User: The target is oxalate decarboxylase OxdD from Bacillota, possibly one domain of it.
Target sequence: MKTERVENMCGGEGHVIIKHILGETELNGKCGLYAEVTLEPGCTLGYHEHHGESETYYILSGEGMYDDNGNSRAVKAGDVTYTPDNCGHGLLNTGLEDLVFMALIIKE
Starting antibody, heavy and light variable domains: VH: EVKLEESGGGLVQPGGSMKLSCAASGFTFSNYLMNWVRQSPEKGLEWVAEINPYKFIEAIYYAESVKERFTILRDDSKSSVYLQMNSLRAEDTGIYYCSRKPIATPETERYGMDVWGAGTTVTVSS VL: DIQMTQSPTSLSASVGETVTITCRTSENVYNYLTWYQQKQGKSPQVLVYNIDRLEDGVPSRFSGSGSGTQYSLKINSLQPEDFGTYYCQHHKGRSRTFGGGTKLEIK

Predicted complex (target, then binder):
């Protein structure tokens, strides 16, 4: 499994830690990403749109504020988000502990 | 009683500036996004700006027609939202409403602007 | 920006009639669509959100429907208190646009 650290991802604050669960071979051109993602307290995955694809987050632990296609809602462990094609989203860790979630990108 | 009260409207010359204020009471202000919406006989309701209660840059949205001329600000310690309007034009004339939009819950998914003030009138004329 | 075309612009109807107001969008708004009612001299109020969810206190004679780029508000068995102006609004993404409004008048 490959882990990377991305600074100011999509214009957000701080960094995002991405642990890739699947490599390119296993994704098989069907998915753009399957990863465990960590936002430390105060870190943001900046607002961005998806085109030709959709993205799902499954929150494993922590709490945050999710920008759901321009419409904010709180998220916590057990919550699922879905961003369709031509929609956008972002996520801010509003808690005191790490916000950890699974991210899945499905290509059209 | 949930209440939003706008103030600061009036007459201003084209190219001038004006700052609107909206005082909120009766609710936990930090749980709400705040909006400015204007209304004129010619255009009806027209959204102006929205500001999120969380402090990150991408939490502020503007209508294209006012972008770079208007600034929305909030002060949670005063339960207030403001609209700084610069380089005013005749088409900015209208009644300016302050409104709130709740942070969504499973029960209020994709909810609209639930409480509006009575509005303050802005007239831009030479 | 997503354009919103609301029709009709005005509508005359009698108490007891059923009316339908239509809102068309220039692209899919993914259920980020709200209907507002505005009575003469008052601020708008939420009527229906998420296409078809009635705000608490709104009578069941109101219903919303639609998908993709076409949405409707239906009022069954009009009552005297239903006359006023109705607006649709999308709030998808980073823009919010209101329809032009429909003035519903008593015949």
């Amino acid at each position: 499994m490959k882990t990377e650290r991305v600074e100011n991802m999509c214009g957000g604050e701080g960094h995002v830690i991405i642990k890739h669960i699947l490599g390119e071979t296993e994704l098989n051109g069907k998915c753009g990403l399957y990863a465990e993602v960590t936002l430390e307290p105060g870190c943001t995955l900046g607002y961005h749109e998806h085109h030709g694809e959709s993205e799902t987050y499954y929150i494993l632990s922590g709490e945050g504020m999710y920008d759901d296609n321009g419409n904010s809602r709180a998220v916590k462990a057990g919550d699922v988000t879905y961003t369709p094609d031509n929609c956008g989203h972002g996520l801010l860790n509003t808690g005191l502990e790490d916000l950890v979630f699974m991210a899945l990108i499905i290509k059209e | 009683e949930v209440k939003l009260e706008e103030s600061g409207g009036g007459l201003v010359q084209p190219g001038g500036s004006m700052k609107l204020s909206c005082a909120a009471s009766g609710f936990t202000f930090s749980n709400y996004l705040m909006n400015w919406v204007r209304q004129s006989p010619e255009k009806g309701l027209e959204w102006v700006a929205e500001i999120n209660p969380y402090k990150f840059i991408e939490a502020i949205y503007y209508a294209e027609s006012v972008k770079e001329r208007f600034t929305i600000l909030r002060d949670d310690s005063k339960s207030s939202v403001y609209l700084q309007m610069n380089s005013l034009r005749a088409e900015d004339t209208g009644i300016y409403y302050c409104s709130r939009k709740p942070i969504a819950t499973p029960e209020t998914e994709r909810y609209g602007m639930d409480v509006w003030g009575a509005g303050t009138t802005v007239t831009v004329s030479s | 920006d997503i354009q919103m075309t609301q029709s009709p612009t005005s509508l005359s109807a009698s108490v007891g009639e059923t009316v339908t107001i239509t809102c068309r969008t220039s692209e899919n708004v993914y259920n980020y669509l709200t209907w507002y009612q505005q009575k003469q001299g008052k601020s708008p109020q939420v009527l229906v959100y998420n296409i078809d969810r009635l705000e608490d206190g709104v009578p069941s004679r109101f219903s919303g429907s639609g998908s993709g780029t076409q949405y409707s508000l239906k009022i069954n068995s009009l009552q005297p208190e239903d006359f006023g102006t109705y607006y649709c609004q999308h709030h998808k993404g980073r823009s919010r646009t209101f329809g032009g409004g429909t003035k519903l008048e008593i015949k």
Every structure and outcome discussed here is a model's prediction, and no experiment has checked any of them.
The first mutant joins heavy A104T to light H91S, both in third CDR loops. Heavy Ala104 shares a backbone-to-backbone hydrogen bond with the target's Ser72 and packs against its Arg73. Light His91 hydrogen-bonds the target's Asn71 through both backbone and side chain. How does it compare with the template, the best design so far?

Reply: It is inferior by the score, so the template stays. Light Ser91 keeps both bonds to Asn71, but heavy Thr104 now pairs with the target's Ala74 instead of Ser72 and loses Arg73. Light Tyr32 and Lys92 also give up contacts, which may be the cost, though the two edits can't be separated.

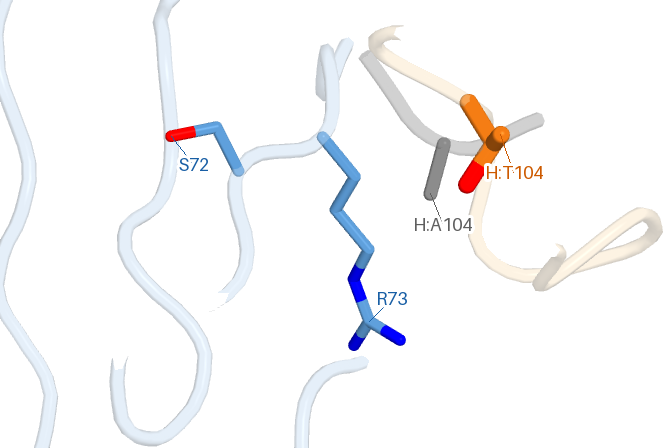
Heavy A104T near the target's Ser72 and Arg73, with the old side chain gray, the new one orange and the target blue. Here and below, any dashes link polar atoms that lie close in one sampled model; a bond that most other predictions lack is treated as absent in the text.

User: Next, heavy L33W and Y54W with light Y30Q and Y32R. Heavy Leu33 only grazes Ser72, while heavy Tyr54 packs on the target's Met65, Leu92 and Thr94. Light Tyr30 packs on Pro84 and Cys87 and bonds to the backbone of Asp85. Light Tyr32 hydrogen-bonds Asp68, including its backbone, and packs on Asn69 and Asn71.

Reply: The calculation strongly disfavors this mutant, and the template is unchanged. The model finds no dependable placement on the target, so there are no new contacts to explain the drop or to single out an edit.

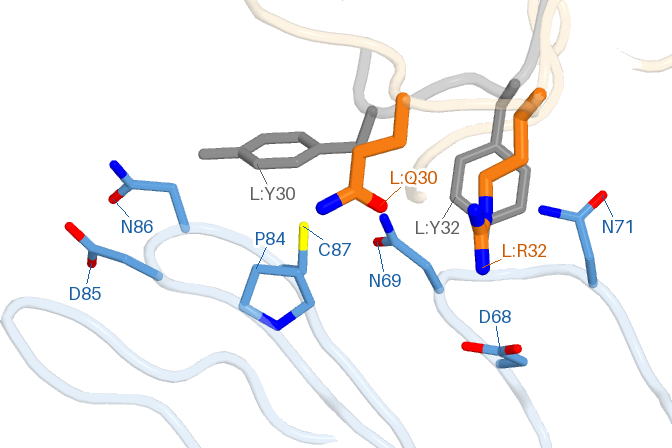
Light Y32R and Y30Q laid onto the template's pose, near the target's Asp68, Asn69, Asn71, Pro84, Asp85, Asn86 and Cys87.

User: What about a milder pair in the second heavy CDR, Y54F and F56N? Tyr54 has the packing just described, and Phe56 packs on the target's Leu92.

Reply: By the score it is neither superior nor inferior, and the template stays. Phe54 keeps all of the tyrosine's packing, so the lost hydroxyl probably matters little here. Asn56 still packs on Leu92 and adds hydrogen bonds to Thr44 and the backbone of Gly42, with no predicted benefit.

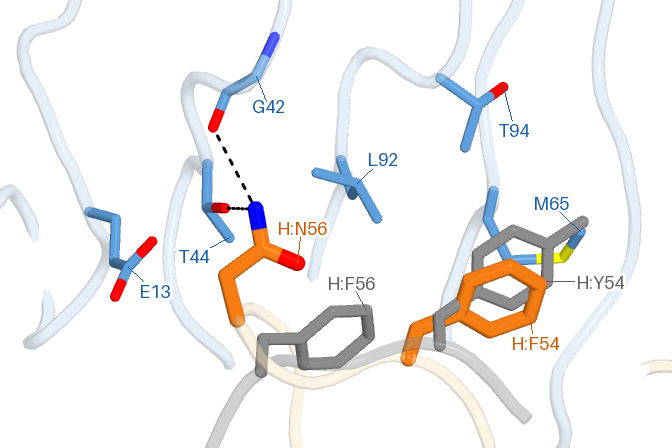
Heavy F56N and Y54F near the target's Glu13, Gly42, Thr44, Met65, Leu92 and Thr94.

User: Now heavy I103L with light Y32R, G93T and R96Y. Heavy Ile103 packs on the target's Met65 and Arg73. Light Tyr32 touches Asp68, Asn69 and Asn71, light Gly93 pairs backbone to backbone with Asn69, and light Arg96 bonds to the backbone of Gly70.

Reply: This mutant is far inferior by the score and isn't adopted. Again the model can't settle how it sits on the target, so the contacts offer no explanation.

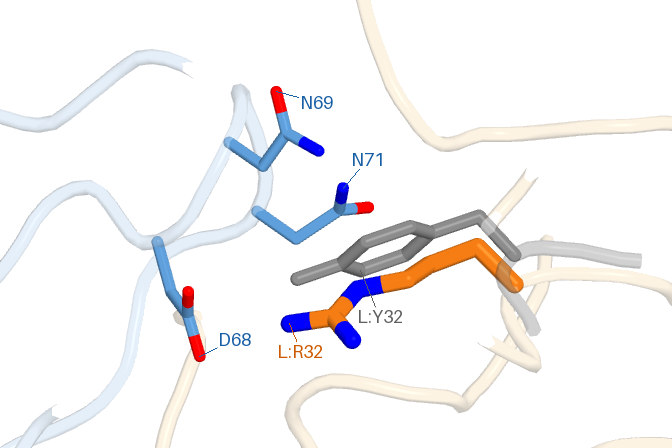
Light Y32R laid onto the template's pose, near the target's Asp68, Asn69 and Asn71.

User: Suppose only the first light CDR changes: Y30Q and Y32E. The two tyrosines cover the target from Asp68 to Asn71 and from Pro84 to Cys87.

Reply: The calculation neither favors nor disfavors it clearly, so the template stays. Gln30 keeps only the packing on Cys87, and Glu32 merely skims Asp68, Asn69 and Asn71. Light His91 loses its bonds to Asn71, while heavy Lys101 switches from Asn71 to the backbone of Gly70. Contacts this much thinner would suggest a penalty, and they don't explain why none appears.

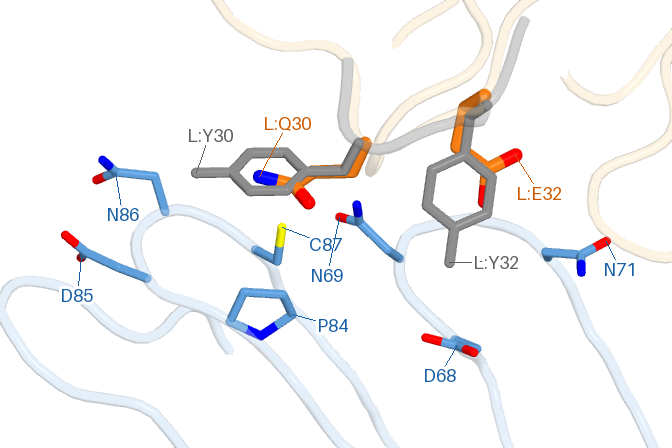
Light Y30Q and Y32E near the target's Asp68, Asn69, Asn71, Pro84, Asp85, Asn86 and Cys87.

User: Then heavy L33S with light H91T. Leu33 grazes Ser72, and His91 holds Asn71 through backbone and side chain.

Reply: It is disfavored by a wide margin, and the template holds. No reliable arrangement emerges, so the reason stays open.

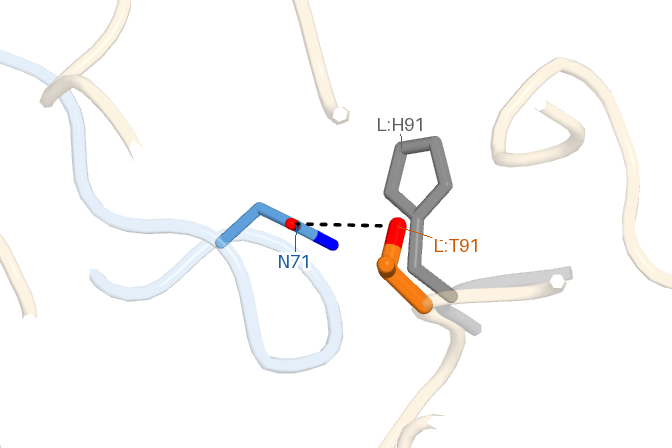
Light H91T near the target's Asn71.

User: Another mutant takes heavy F56V and K101D with light Y30H and Y32G. Heavy Phe56 packs on Leu92, heavy Lys101 hydrogen-bonds Asn71, and the light tyrosines have the contacts already given.

Reply: It is inferior by the score, so nothing is carried forward. Val56 still packs on Leu92 and His30 on Cys87, but Asp101 has no lasting contact with the target and Gly32 just brushes Asn71. Glycine has no side chain to stand in for tyrosine, which may contribute, though four edits arrive together.

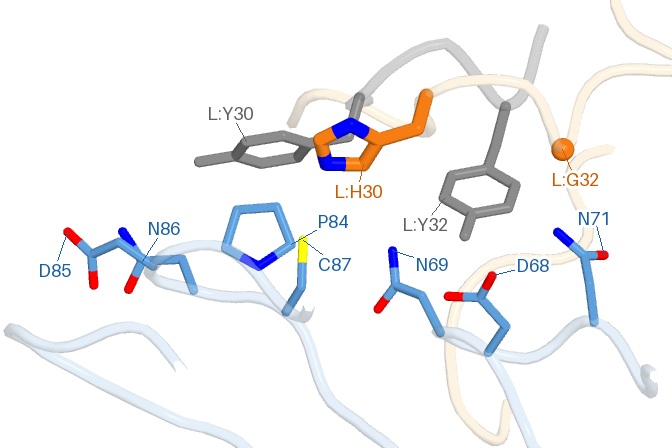
Light Y30H and Y32G near the target's Asp68, Asn69, Asn71, Pro84, Asp85, Asn86 and Cys87.

User: How about heavy N52D and I103L with light Y30L and R96W? Heavy Asn52, in the second CDR, hydrogen-bonds Ser72. Ile103 packs on Met65 and Arg73, light Tyr30 on Pro84 and Cys87, and light Arg96 bonds to Gly70's backbone.

Reply: The score puts it far below the template, which remains. The predicted placement is too uncertain to read contacts from, so no edit can be blamed.

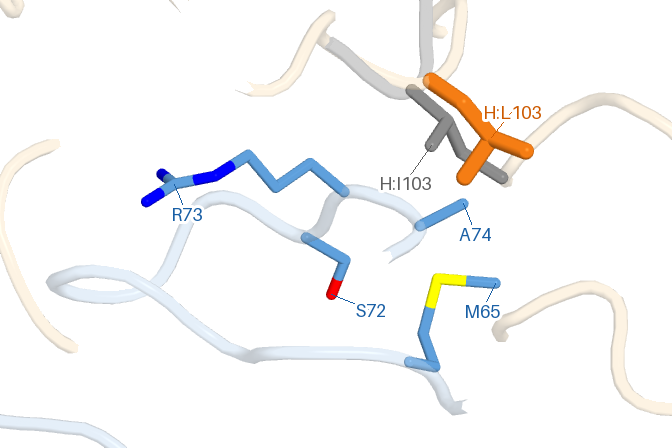
Heavy I103L near the target's Met65, Ser72, Arg73 and Ala74.

User: And heavy I103V with light R94S? Ile103 packs on Met65 and Arg73, and light Arg94 packs on the target's Tyr47.

Reply: The calculation disfavors it, and the template stays. Val103 actually touches more, adding Ser72 and Ala74, but Ser94 reaches nothing steadily. Serine is probably too short to replace arginine against Tyr47. Heavy Tyr54 also loses its packing on Met65 and Leu92.

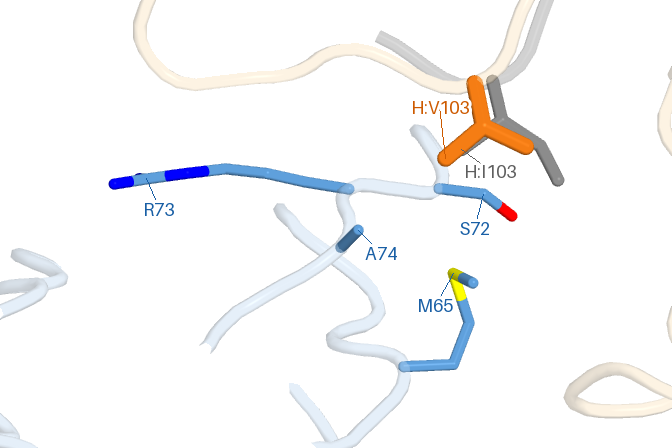
Heavy I103V near the target's Met65, Ser72, Arg73 and Ala74.

User: I103V returns alongside heavy F56T and light Y30F and G93K. Phe56 packs on Leu92, light Tyr30 packs on Pro84 and Cys87 and bonds to Asp85's backbone, and Gly93 pairs with Asn69 through backbone alone.

Reply: It comes out level with the template, which is kept. Lys93 forms a salt bridge with the target's Glu49 and hydrogen bonds to Asn86. Phe30 keeps the packing but not the bond to Asp85, Thr56 stays on Leu92, and Val103 keeps its partners. Heavy Asn52 loses Ser72, so gains and losses may cancel.

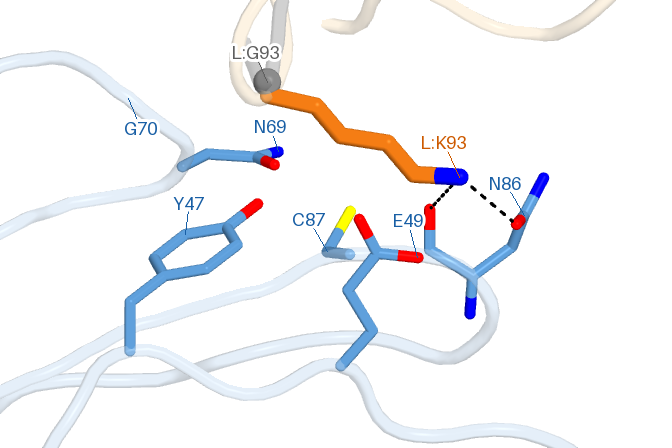
Light G93K near the target's Tyr47, Glu49, Asn69, Gly70, Asn86 and Cys87.

User: Now four heavy edits: L33N, I57P, A104T and P106A. Leu33 grazes Ser72, Ile57 and Pro106 have no steady contact, and Ala104 bonds to Ser72 and packs on Arg73.

Reply: This mutant is superior by the score, and all four edits enter the template. Asn33 hydrogen-bonds Ser72, Pro57 packs on the target's Asp67, Thr104 pairs by backbone with both Ser72 and Ala74, and Ala106 lies lightly near Arg73. Asparagine can bond to serine where leucine can't, a likely help, but the four aren't separated. A104T also appears in the first, inferior mutant, so its company matters.

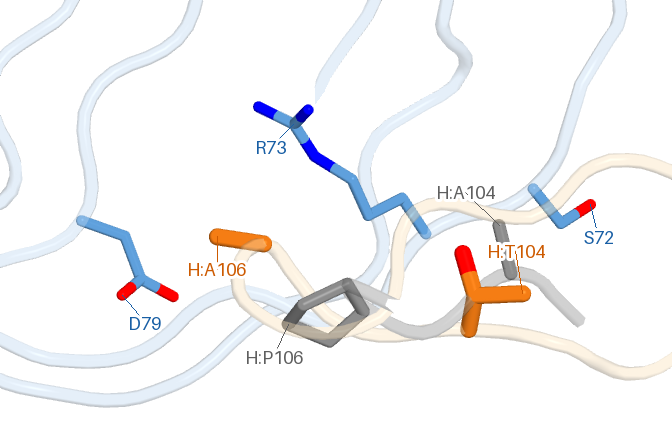
Heavy A104T and P106A near the target's Ser72, Arg73 and Asp79.

User: On that template, try heavy K55F with light H91S. Heavy Lys55 has no steady contact, and light His91 holds Asn71 by backbone and side chain.

Reply: The calculation favors it, so both edits join the template. Phe55 lightly touches Thr44 and Leu92, and heavy Tyr54 packs on Leu92 again. Ser91 keeps only its backbone bond to Asn71. Heavy Tyr111 gains a hydrogen bond to Arg73. An aromatic ring may suit the surroundings of Leu92 better than a charged lysine, but neither edit is tested alone.

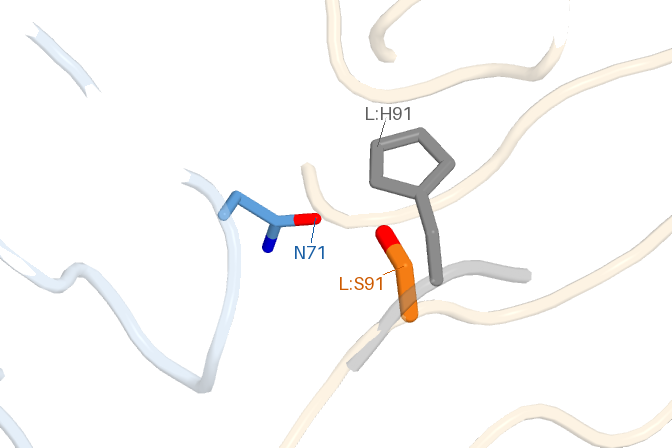
Light H91S near the target's Asn71.

User: Next, heavy N33W, K101R and E109D, with light S91H restoring the histidine. Asn33 bonds to Ser72, Lys101 to Asn71, and Ser91 to Asn71 by backbone. Glu109, in the third heavy CDR, forms a salt bridge with Arg73 while sitting near Asp68, a like charge.

Reply: It is far inferior by the score, and the template stands. Trp33 packs on Gly70 and Ser72, Arg101 bonds to Asn71 and Gly70's backbone, and His91 regains its side-chain bond. Asp109, however, has no steady contact. Its shorter side chain may fail to reach Arg73, one possible cause among four edits.

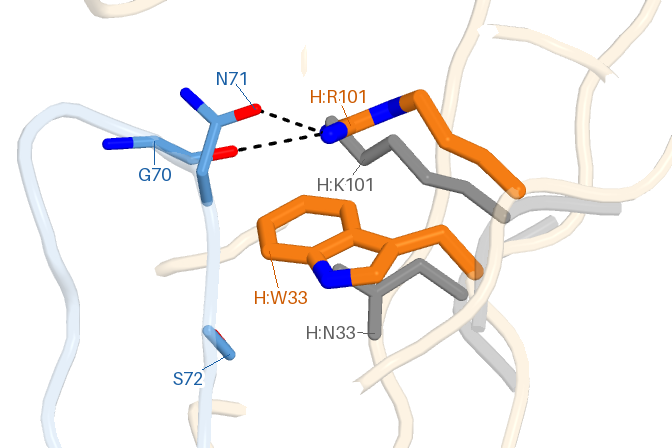
Heavy N33W and K101R near the target's Gly70, Asn71 and Ser72.

User: What of heavy N52G and A106D with light Y30H and Y32R? Asn52 now only brushes Ser72, and Ala106 lies near Arg73, Ala74 and Asp79. Light Tyr30 is as before, and light Tyr32 bonds to and packs on Asp68 and Asn69.

Reply: The calculation disfavors it heavily, so the template is unchanged. Arg32 does form a salt bridge with Asp68, and Asp106 one with the target's Lys76, though close to the like-charged Asp79. Meanwhile heavy Asn33 loses Ser72 and Tyr54 loses Met65 and Leu92. That lost packing may outweigh the new charge pairs.

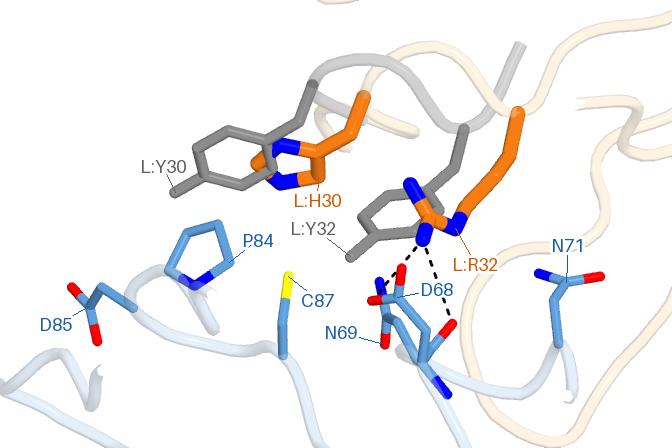
Light Y32R and Y30H near the target's Asp68, Asn69, Asn71, Pro84, Asp85 and Cys87.

User: Then heavy P57S, T105P and E109S with light Y32W. Pro57 brushes the target's Gly11, Thr105 brushes Arg73 and Ala74, Glu109 pairs with Arg73, and light Tyr32 holds Asp68 and Asn69.

Reply: It falls far behind the template, which stays. The model offers no trustworthy placement, so the result can't be traced to any edit.

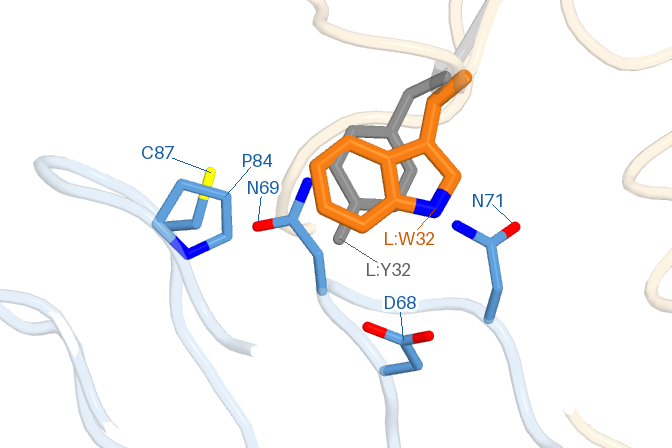
Light Y32W near the target's Asp68, Asn69, Asn71, Pro84 and Cys87.

User: Consider heavy N52L, F55Y and E109R with light R94S. Asn52 and Phe55 make light contacts, with Ser72 and with Thr44 and Leu92. Glu109 pairs with Arg73. Light Arg94 packs on Tyr47, forms a salt bridge with Asp67 and pairs by backbone with Asn69.

Reply: By the score it is much inferior, and the template remains. No dependable pose comes with it. E109R would set positive charge against Arg73, and R94S removes the partner of Asp67, so lost charge pairing is a reasonable suspicion.

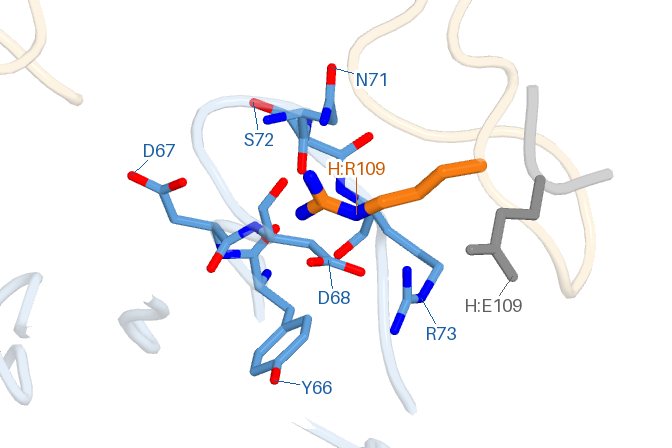
Heavy E109R laid onto the template's pose, near the target's Tyr66, Asp67, Asp68, Asn71, Ser72 and Arg73.

User: And heavy N52E, K101R and T108K with light I51T? Asn52 brushes Ser72 and Lys101 bonds to Asn71, while Thr108 and light Ile51 touch nothing steadily.

Reply: This one, too, is strongly disfavored, and no edit is kept. Glu52 hydrogen-bonds Ser72 but sits near Asp67, where like charges probably repel. Arg101 bonds to Asn71 and Gly70's backbone, and Lys108 and Thr51 still make no steady contact. Heavy Asn33 loses its bond to Ser72.

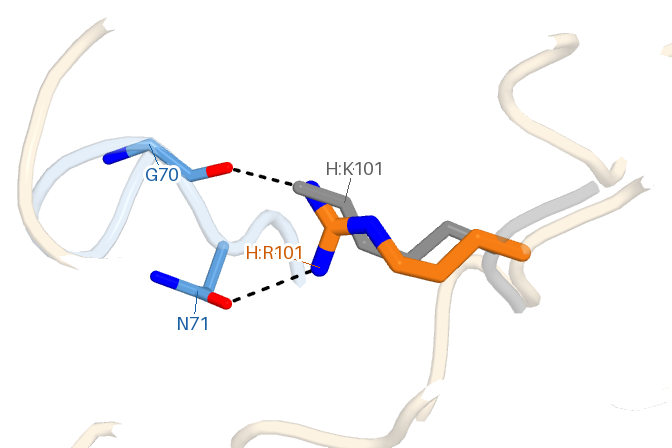
Heavy K101R near the target's Gly70 and Asn71.

User: Which design is the best overall, then?

Reply: The template from the K55F and H91S mutant. It carries heavy L33N, K55F, I57P, A104T and P106A plus light H91S, and is far superior to the starting design by the score.
Final sequences, heavy and light: VH: EVKLEESGGGLVQPGGSMKLSCAASGFTFSNYNMNWVRQSPEKGLEWVAEINPYFFPEAIYYAESVKERFTILRDDSKSSVYLQMNSLRAEDTGIYYCSRKPITTAETERYGMDVWGAGTTVTVSS VL: DIQMTQSPTSLSASVGETVTITCRTSENVYNYLTWYQQKQGKSPQVLVYNIDRLEDGVPSRFSGSGSGTQYSLKINSLQPEDFGTYYCQHSKGRSRTFGGGTKLEIK

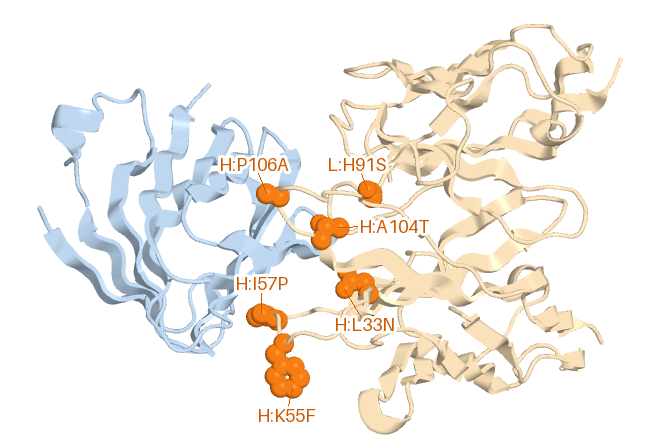
The whole final complex, target pale blue and binder pale orange, with side chains that differ from the start as orange spheres.

User: So what does this target want from a binder?

Reply: The predictions favor an aromatic side chain at heavy 54, over Met65, Leu92 and Thr94; phenylalanine packs there as well as tyrosine. Heavy 56 is more forgiving, since asparagine and threonine also rest on Leu92. At heavy 103, isoleucine is the safe choice: valine keeps the packing with mixed results, and both mutants with leucine fare far worse. Small polar asparagine at heavy 33 suits Ser72, whereas both mutants with tryptophan there do badly.

Charge needs matching. Heavy Glu109 faces Arg73, and every mutant that replaces it is far inferior. Light Arg94 serves Tyr47 and Asp67, and both mutants with serine there lose ground. Heavy Lys101 and the backbone of light residue 91 hold Asn71, and light Arg96 holds the backbone of Asn69 and Gly70.

Light Tyr30 and Tyr32 are best kept, although Y30Q with Y32E costs nothing by the score. Arginine at light 32 is best avoided: all three mutants with it are far inferior, even where it pairs with Asp68. Changes at heavy Asn52 also look risky, including the acids that would sit near Asp67. Most edits were tried in company, so these are leanings rather than rules.